The target is a bacterial BrnT family toxin.

Target sequence: MEFEWDDEKNERNYLKHGVRFDDAMYVFEGPTIVRPDLRDYGTETRFVTFGHVDGRLLAVVHTWRGNVCRIISARKANKREQRAYHSALLGHAPDSAS

Starting binder: QRRPRLTGEYAQKMLKIFLSYTKKMAPVVKEYKKLRRQLERALAEGKGADDPEVKRLRKEMAALERKLDEYGEEDPKAIRRLYLEYQKKNQ

Here is the predicted structure of the unmutated complex.
């Protein structure tokens, strides 16, 4: 999976949210949920992917440029988003019974 | 200039699922945004909630949201299934 981003936006995102896109791309190596970004006003379709990096649940806003994932922003997921992620995975991935 | 990349087998299979899922959703999101612009224009013109155009636009937008929700039910299942297979393979 290949990624791209604007380097200035990566720096601004780090200053604002404490998350680098270089770290955010690793959400795609674990279990994720994906939602369309219906509040975006741009012409390009955006998505929000939720997944863990270094024990933190991140919300990664991205779009597709062919097969390349363009990262637009990344931040820690809020408490409502954390509950939604947990609920979605519990419906399909219960803990081992023992 | 070299693009950042994830080269693992999991990431490559994940890419296929995401591209398939987002390709189906993209035209629906585009139509939703078109209707939203029409709704915002109608409201800016002073049309109220009881106006037939406002009612129609809200009804159509809600239908598109339901269609997107249907797609979103299958994606987490496919990703979770892939992740569980990957964990077993690495045990």
């Amino acid at each position: 999976m290949e990624f791209e981003w604007d380097d200035e936006k990566n720096e601004r995102n780090y200053l604002k949210h404490g998350v680098r896109f270089d770290d955010a791309m690793y959400v795609f190596e674990g279990p994720t949920i994906v939602r369309p970004d219906l509040r975006d006003y741009g012409t390009e379709t955006r998505f929000v992917t939720f997944g863990h990096v270094d024990g933190r649940l991140l919300a990664v806003v991205h779009t597709w440029r062919g097969n390349v994932c363009r990262i637009i922003s990344a931040r820690k997921a809020n408490k409502r988003e954390q509950r939604a992620y947990h609920s979605a995975l519990l419906g399909h991935a219960p803990d081992s019974a023992s | 200039q070299r693009r950042p990349r994830l080269t693992g087998e999991y990431a490559q299979k994940m890419l296929k699922i995401f591209l398939s899922y987002t390709k189906k959703m993209a035209p629906v999101v585009k139509e939703y945004k078109k209707l939203r612009r029409q709704l915002e224009r109608a409201l800016a013109e002073g049309k109220g909630a009881d106006d037939p155009e406002v009612k129609r636009l809200r009804k159509e937008m809600a239908a598109l949201e339901r269609k997107l929700d249907e797609y979103g039910e299958e994606d987490p299942k496919a990703i979770r299934r892939l992740y569980l297979e990957y964990q077993k393979k690495n045990q």

All structures and binding changes described here are computed predictions, not observations.

The first design carries L15F/R36Q/E40D. Binder Leu15 rests on target Met1 and Trp64, while binder Arg36 and Glu40 hydrogen-bond to the target's Leu38–Tyr41 loop. Predicted association is on par with the starting binder, which is kept. The phenylalanine adds target Asn67, while both loop substitutions shed hydrogen bonds, so those bonds may be dispensable or their loss offset.

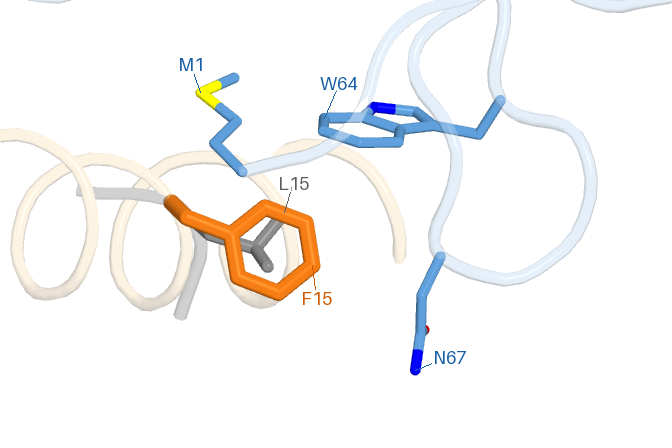
L15F beside target Met1, Trp64 and Asn67, with the old side chain gray, the new one orange and target residues blue. These views use one predicted model apiece and draw its polar contacts as dashes; a bond that most other predictions lack is treated as absent in the text.

A26L/E40M replaces an alanine touching target Thr45 and the glutamate bonded to target Tyr41. With these in place, modelled binding falls. Leucine reaches target Phe47, but methionine finds no stable partner, and binder Lys33 releases target Asp40 and Gly42. The larger side chain at 26 may disturb the fit along this loop.

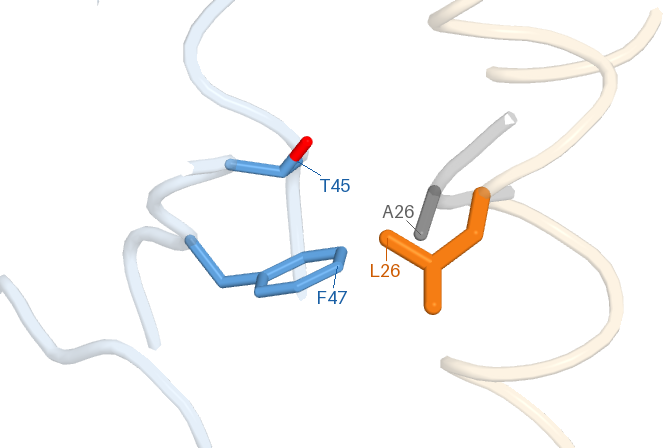
A26L with target Thr45 and Phe47.

P4G/T22A/G72V changes a proline lying on target Phe3, Trp5 and Met25, a threonine touching target Phe47 and bonded to Trp64, and a glycine without lasting contacts. Predicted affinity increases, making this the best design so far. Binder Gly4 keeps the backbone bond to target Phe3, alanine retains Phe47, and valine meets target Arg35. Binder Arg2 and Arg3 gain bonds to target Glu2 and Phe3, respectively. Better strand pairing or the valine's packing could be responsible.

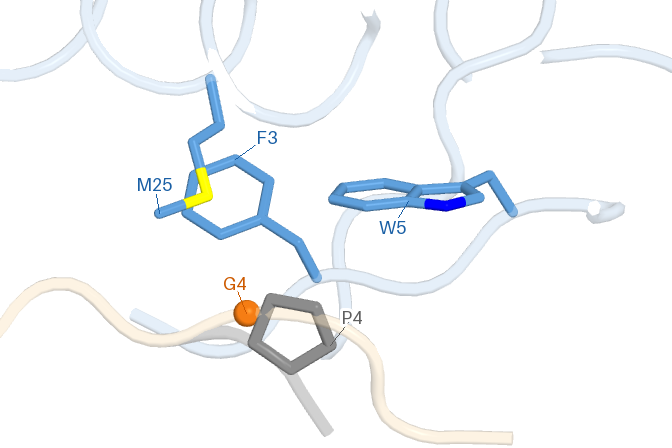
P4G with target Phe3, Trp5 and Met25.

On that new base, R2P/F18Y/K33N alters two residues salt-bridged to target Glu2 and Asp40, and a phenylalanine among target Phe28, Val34, Thr49 and Trp64. Computed association matches the best design so far, which stands. Tyrosine bonds to target Thr32, asparagine bonds to the target's Leu38 backbone, and binder Arg37 takes over Asp40, perhaps balancing the lost bridges.

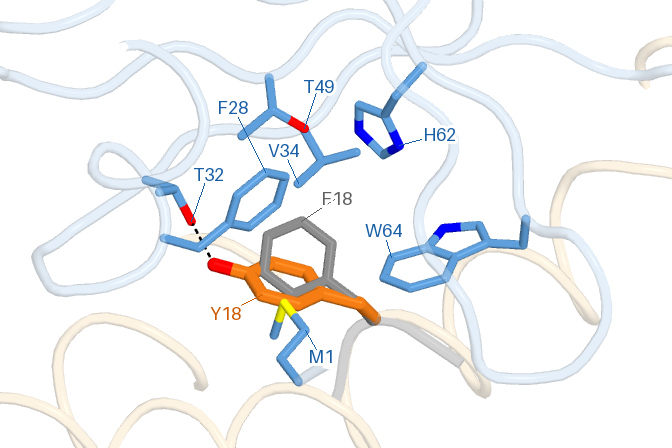
F18Y among target Met1, Phe28, Thr32, Val34 and Trp64.

R5Y/V29K replaces an arginine paired with target Glu2 and a valine against target Leu38 and Thr45. Predicted binding falls sharply. The binder cannot be placed reliably, so contacts offer no explanation, though burying lysine's charge in the valine's place is plausibly costly.

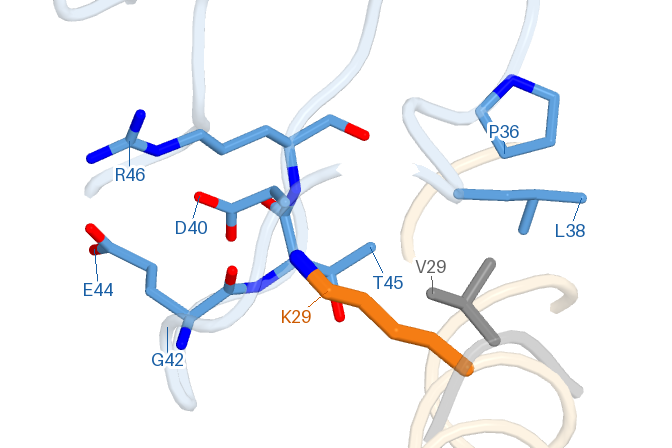
V29K laid onto the earlier design's pose, near target Pro36, Leu38 and Thr45.

R3G/R80L removes one arginine bonded to target Phe3 and Asp7 and another bonded to the target's Leu89 backbone. Expected affinity is maintained, and neither substitution is adopted. Glycine only grazes the target and leucine still touches Leu89. Binder Arg2 moves from target Glu2 to Trp5 and Asp7, possibly compensating.

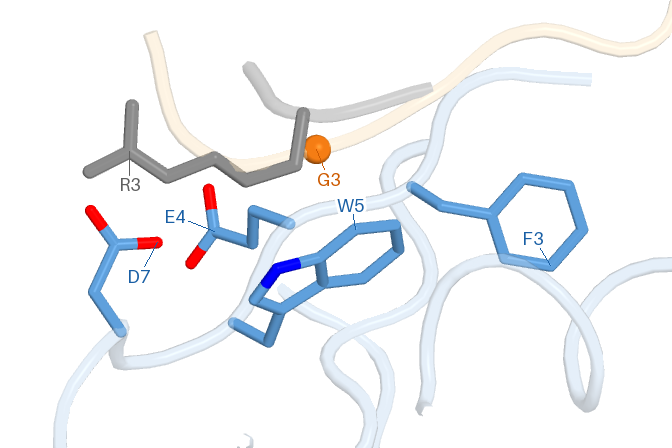
R3G with target Phe3, Glu4, Trp5 and Asp7.

R36V/I79D changes an arginine bonded to the target backbone at Leu38 and Asp40, and an isoleucine on target Pro31 and Thr32. Modelled association is strongly disfavored. Valine loses the loop, and aspartate keeps only Thr32. Since R36Q gave up the same bonds in a design that held level, the likelier cause is a charge replacing nonpolar packing at 79.

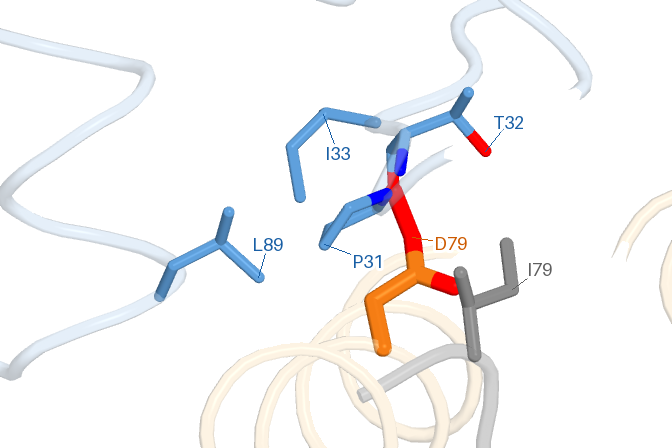
I79D with target Pro31, Thr32, Ile33 and Leu89.

R3M/L6W/V29L alters the arginine paired with target Asp7, a leucine nestled among target Phe3, Met25, Tyr26, Phe28 and Glu29, and the valine on target Leu38 and Thr45. Computed binding drops steeply. The Asp7 bridge disappears, tryptophan misses Met25, and the new leucine touches only target Pro36. Both enlarged side chains may be too bulky for their sites.

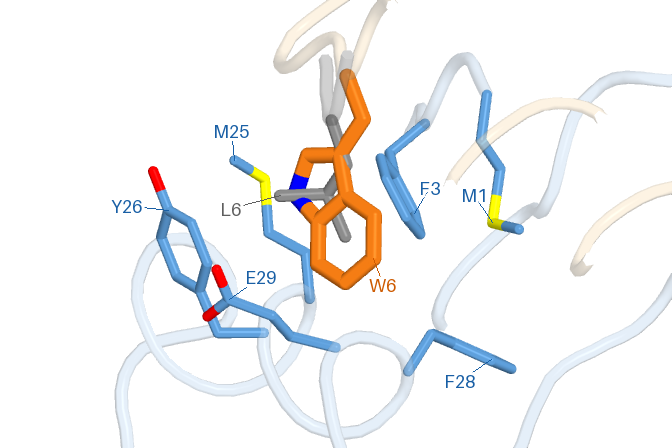
L6W among target Phe3, Met25, Tyr26, Phe28 and Glu29.

L6A/Y10F/V29R changes the same leucine and valine, plus a tyrosine bonded to the target's Gly30 backbone. Predicted affinity decreases greatly, and no dependable pose emerges. An underfilled pocket, a missing hydroxyl and a buried charge are all possible causes that this design cannot separate.

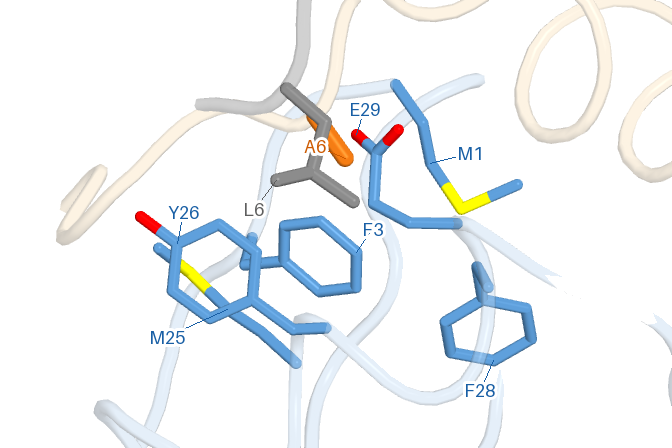
L6A among target Phe3, Met25, Tyr26, Phe28 and Glu29.

R5K/F18N/E40K replaces the partners of target Glu2 and Tyr41, along with the ring on target Phe28, Val34 and Trp64. Modelled association is comparable to the best design so far, which is retained. Asparagine keeps those three neighbors and hydrogen-bonds to target Thr49 and Trp64, while the Glu2 bridge and Tyr41 contact lapse. Position 18 seems to accept a polar group that finds partners.

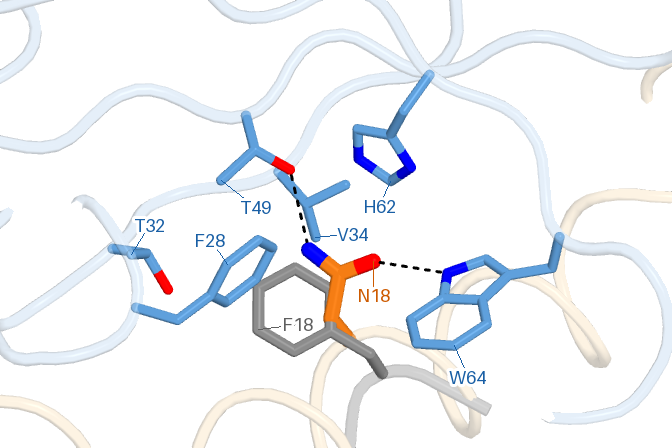
F18N with target Phe28, Val34, Thr49 and Trp64.

R2P/R3G/P76A replaces the arginines bridging to target Glu2 and Asp7, and a proline on target Ile33. Predicted binding rises, and all three substitutions are carried forward. Binder Pro2 forms a backbone hydrogen bond with target Trp5 and lies against Trp5 and Asp7, while the glycine and alanine make only faint contact. R2P and R3G each appeared earlier without a gain, so glycine's flexibility may let proline extend the strand pairing, although P76A could also contribute.

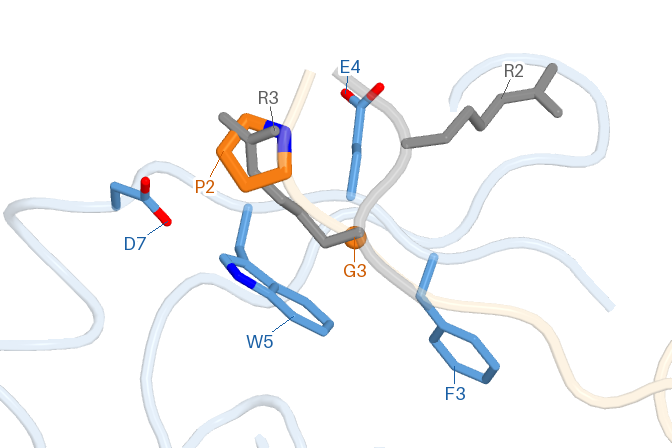
R2P/R3G near target Phe3, Glu4, Trp5 and Asp7, with the old binder laid onto the new pose.

F18Y/D75Q changes the ring on target Phe28, Val34 and Trp64, and an aspartate that just brushes Val34. Computed affinity increases, and this becomes the best design so far. Tyrosine adds target Met1 and a hydrogen bond to target Thr32, and glutamine settles against Val34. Both plausibly help, but F18Y made the same bond in an earlier design without a net gain, so it cannot take sole credit.

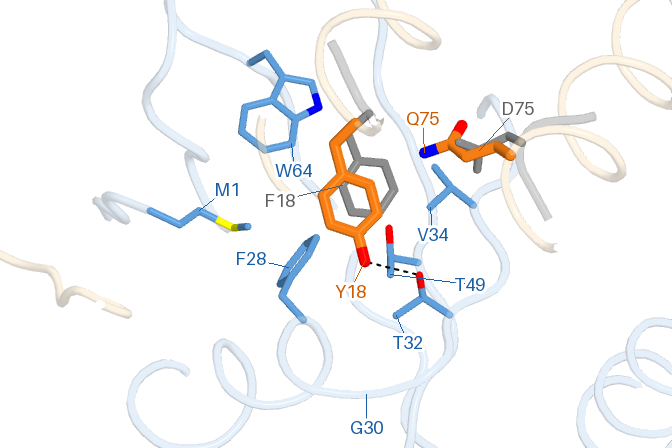
F18Y/D75Q with target Met1, Phe28, Thr32, Val34 and Trp64.

R5K/A22S/R80L alters the arginine paired with target Glu2, the alanine on target Phe47 and an arginine skimming target Leu89. Predicted association is on par with the best design so far, so nothing is adopted. Lysine and serine preserve the old contacts, probably because the changes are conservative, and leucine meets target Pro31.

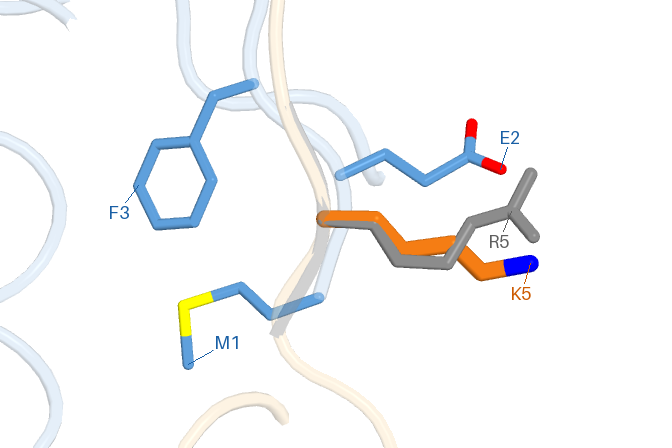
R5K with target Met1, Glu2 and Phe3.

L15Q/A22V/K33R replaces the leucine on target Met1 and Trp64, the alanine on target Phe47 and the lysine holding target Asp40 and Gly42. Modelled binding falls. Glutamine leaves Trp64, valine adds target Val34, and arginine switches to target Glu44 and Thr45. The binder shifts and loses its backbone bonds to target Phe3 and Trp5, which likely outweighs the gains.

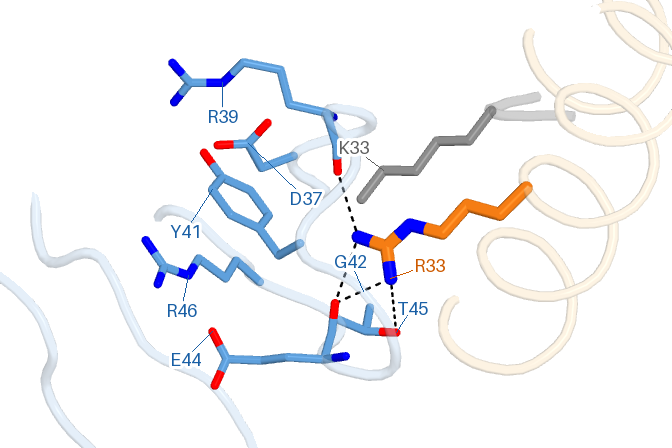
K33R near target Tyr41, Gly42, Glu44 and Thr45.

G4Y/A26L/V29Q changes the glycine paired with target Phe3, an alanine close to target Thr45, and the valine on target Pro36, Leu38 and Thr45. Expected affinity decreases. Tyrosine adds target Trp5, Asp22 and Met25, and leucine meets Thr45, but glutamine loses Leu38 and binder Pro2 loses its backbone bond. The extra bulk may come at the expense of fit.

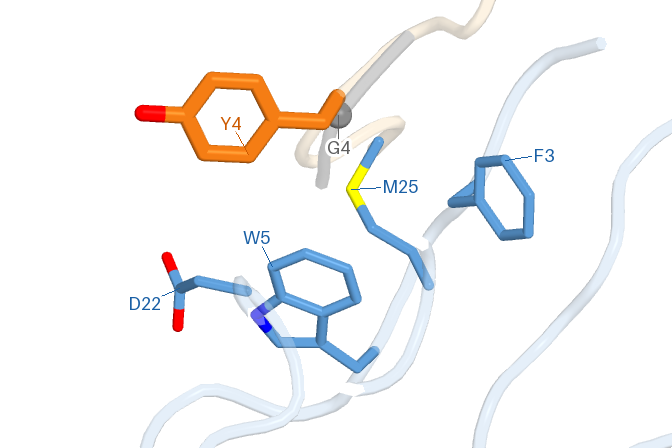
G4Y with target Phe3, Trp5, Asp22 and Met25.

A11M/L15F/Y83E alters an alanine grazing target Met1, the leucine on target Met1 and Trp64, and a tyrosine on target Gly30 and Pro31. Computed association is about equal to the best design so far, which stays. Methionine reaches target Phe28 and Glu29, phenylalanine takes target Asn67 from binder Leu19, and glutamate keeps only Pro31. Gains and losses may cancel.

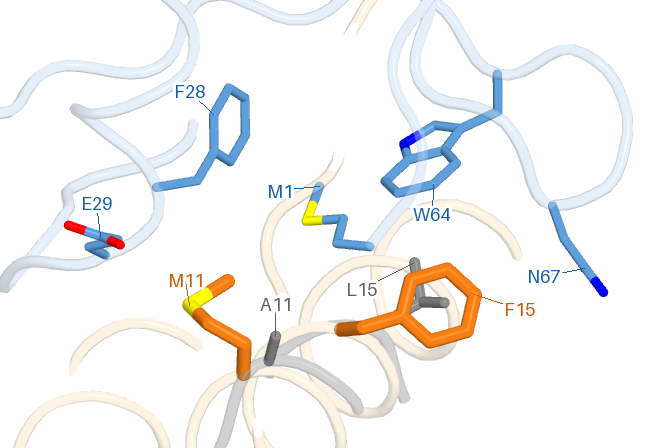
A11M/L15F with target Met1, Phe28, Glu29, Trp64 and Asn67.

P2I/K33S/E40Y replaces residues bonded to target Trp5, Asp40 and Tyr41, respectively. Predicted binding stays level, and the substitutions are not kept. Those bonds vanish, but binder Gly3 pairs with target Phe3 and binder Arg37 bridges to Asp40, suggesting that neighbors can stand in.

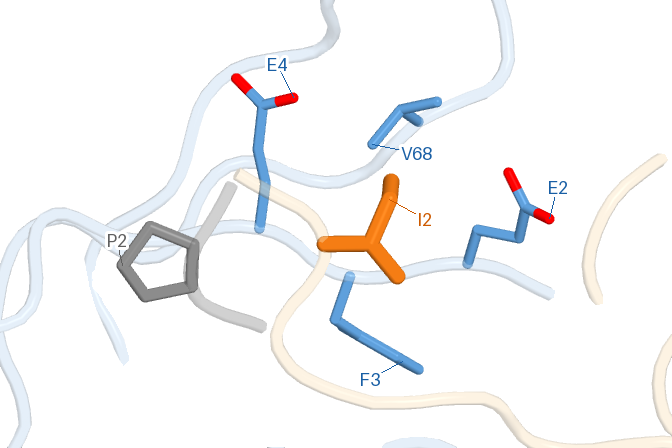
P2I near target Glu2, Phe3, Glu4 and Val68, with the old binder laid onto the new pose.

The best design overall carries R2P/R3G/P4G/F18Y/T22A/G72V/D75Q/P76A. It has a confidently modelled interface and is predicted to bind far better than the starting binder.

Final sequence: QPGGRLTGEYAQKMLKIYLSYAKKMAPVVKEYKKLRRQLERALAEGKGADDPEVKRLRKEMAALERKLDEYVEEQAKAIRRLYLEYQKKNQ

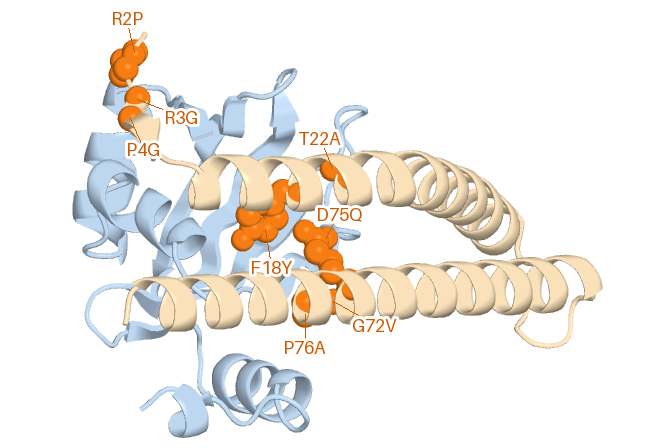
The final complex, with the target pale blue, the binder pale orange and side chains that differ from the start as orange spheres.

The predictions favor a binder whose backbone pairs with target Met1, Phe3 and Trp5, here through Pro2, Gly4 and Leu6, with that leucine filling the pocket by target Met25. On the binder's first helix, they favor tyrosine at 18 reaching target Thr32, small residues at 22 and 26, and valine at 29 against target Leu38. On the second, they favor nonpolar Val72 and Ile79 and neutral Gln75 along target Pro31 to Arg35. The polar contacts of binder positions 33, 36 and 40 appear more replaceable.

The predictions disfavor a much larger or smaller residue at binder position 6, leucine at 26, longer or charged residues at 29, aspartate at 79, and added packing that costs backbone pairing. Every substitution came with others, so each of these preferences remains an inference.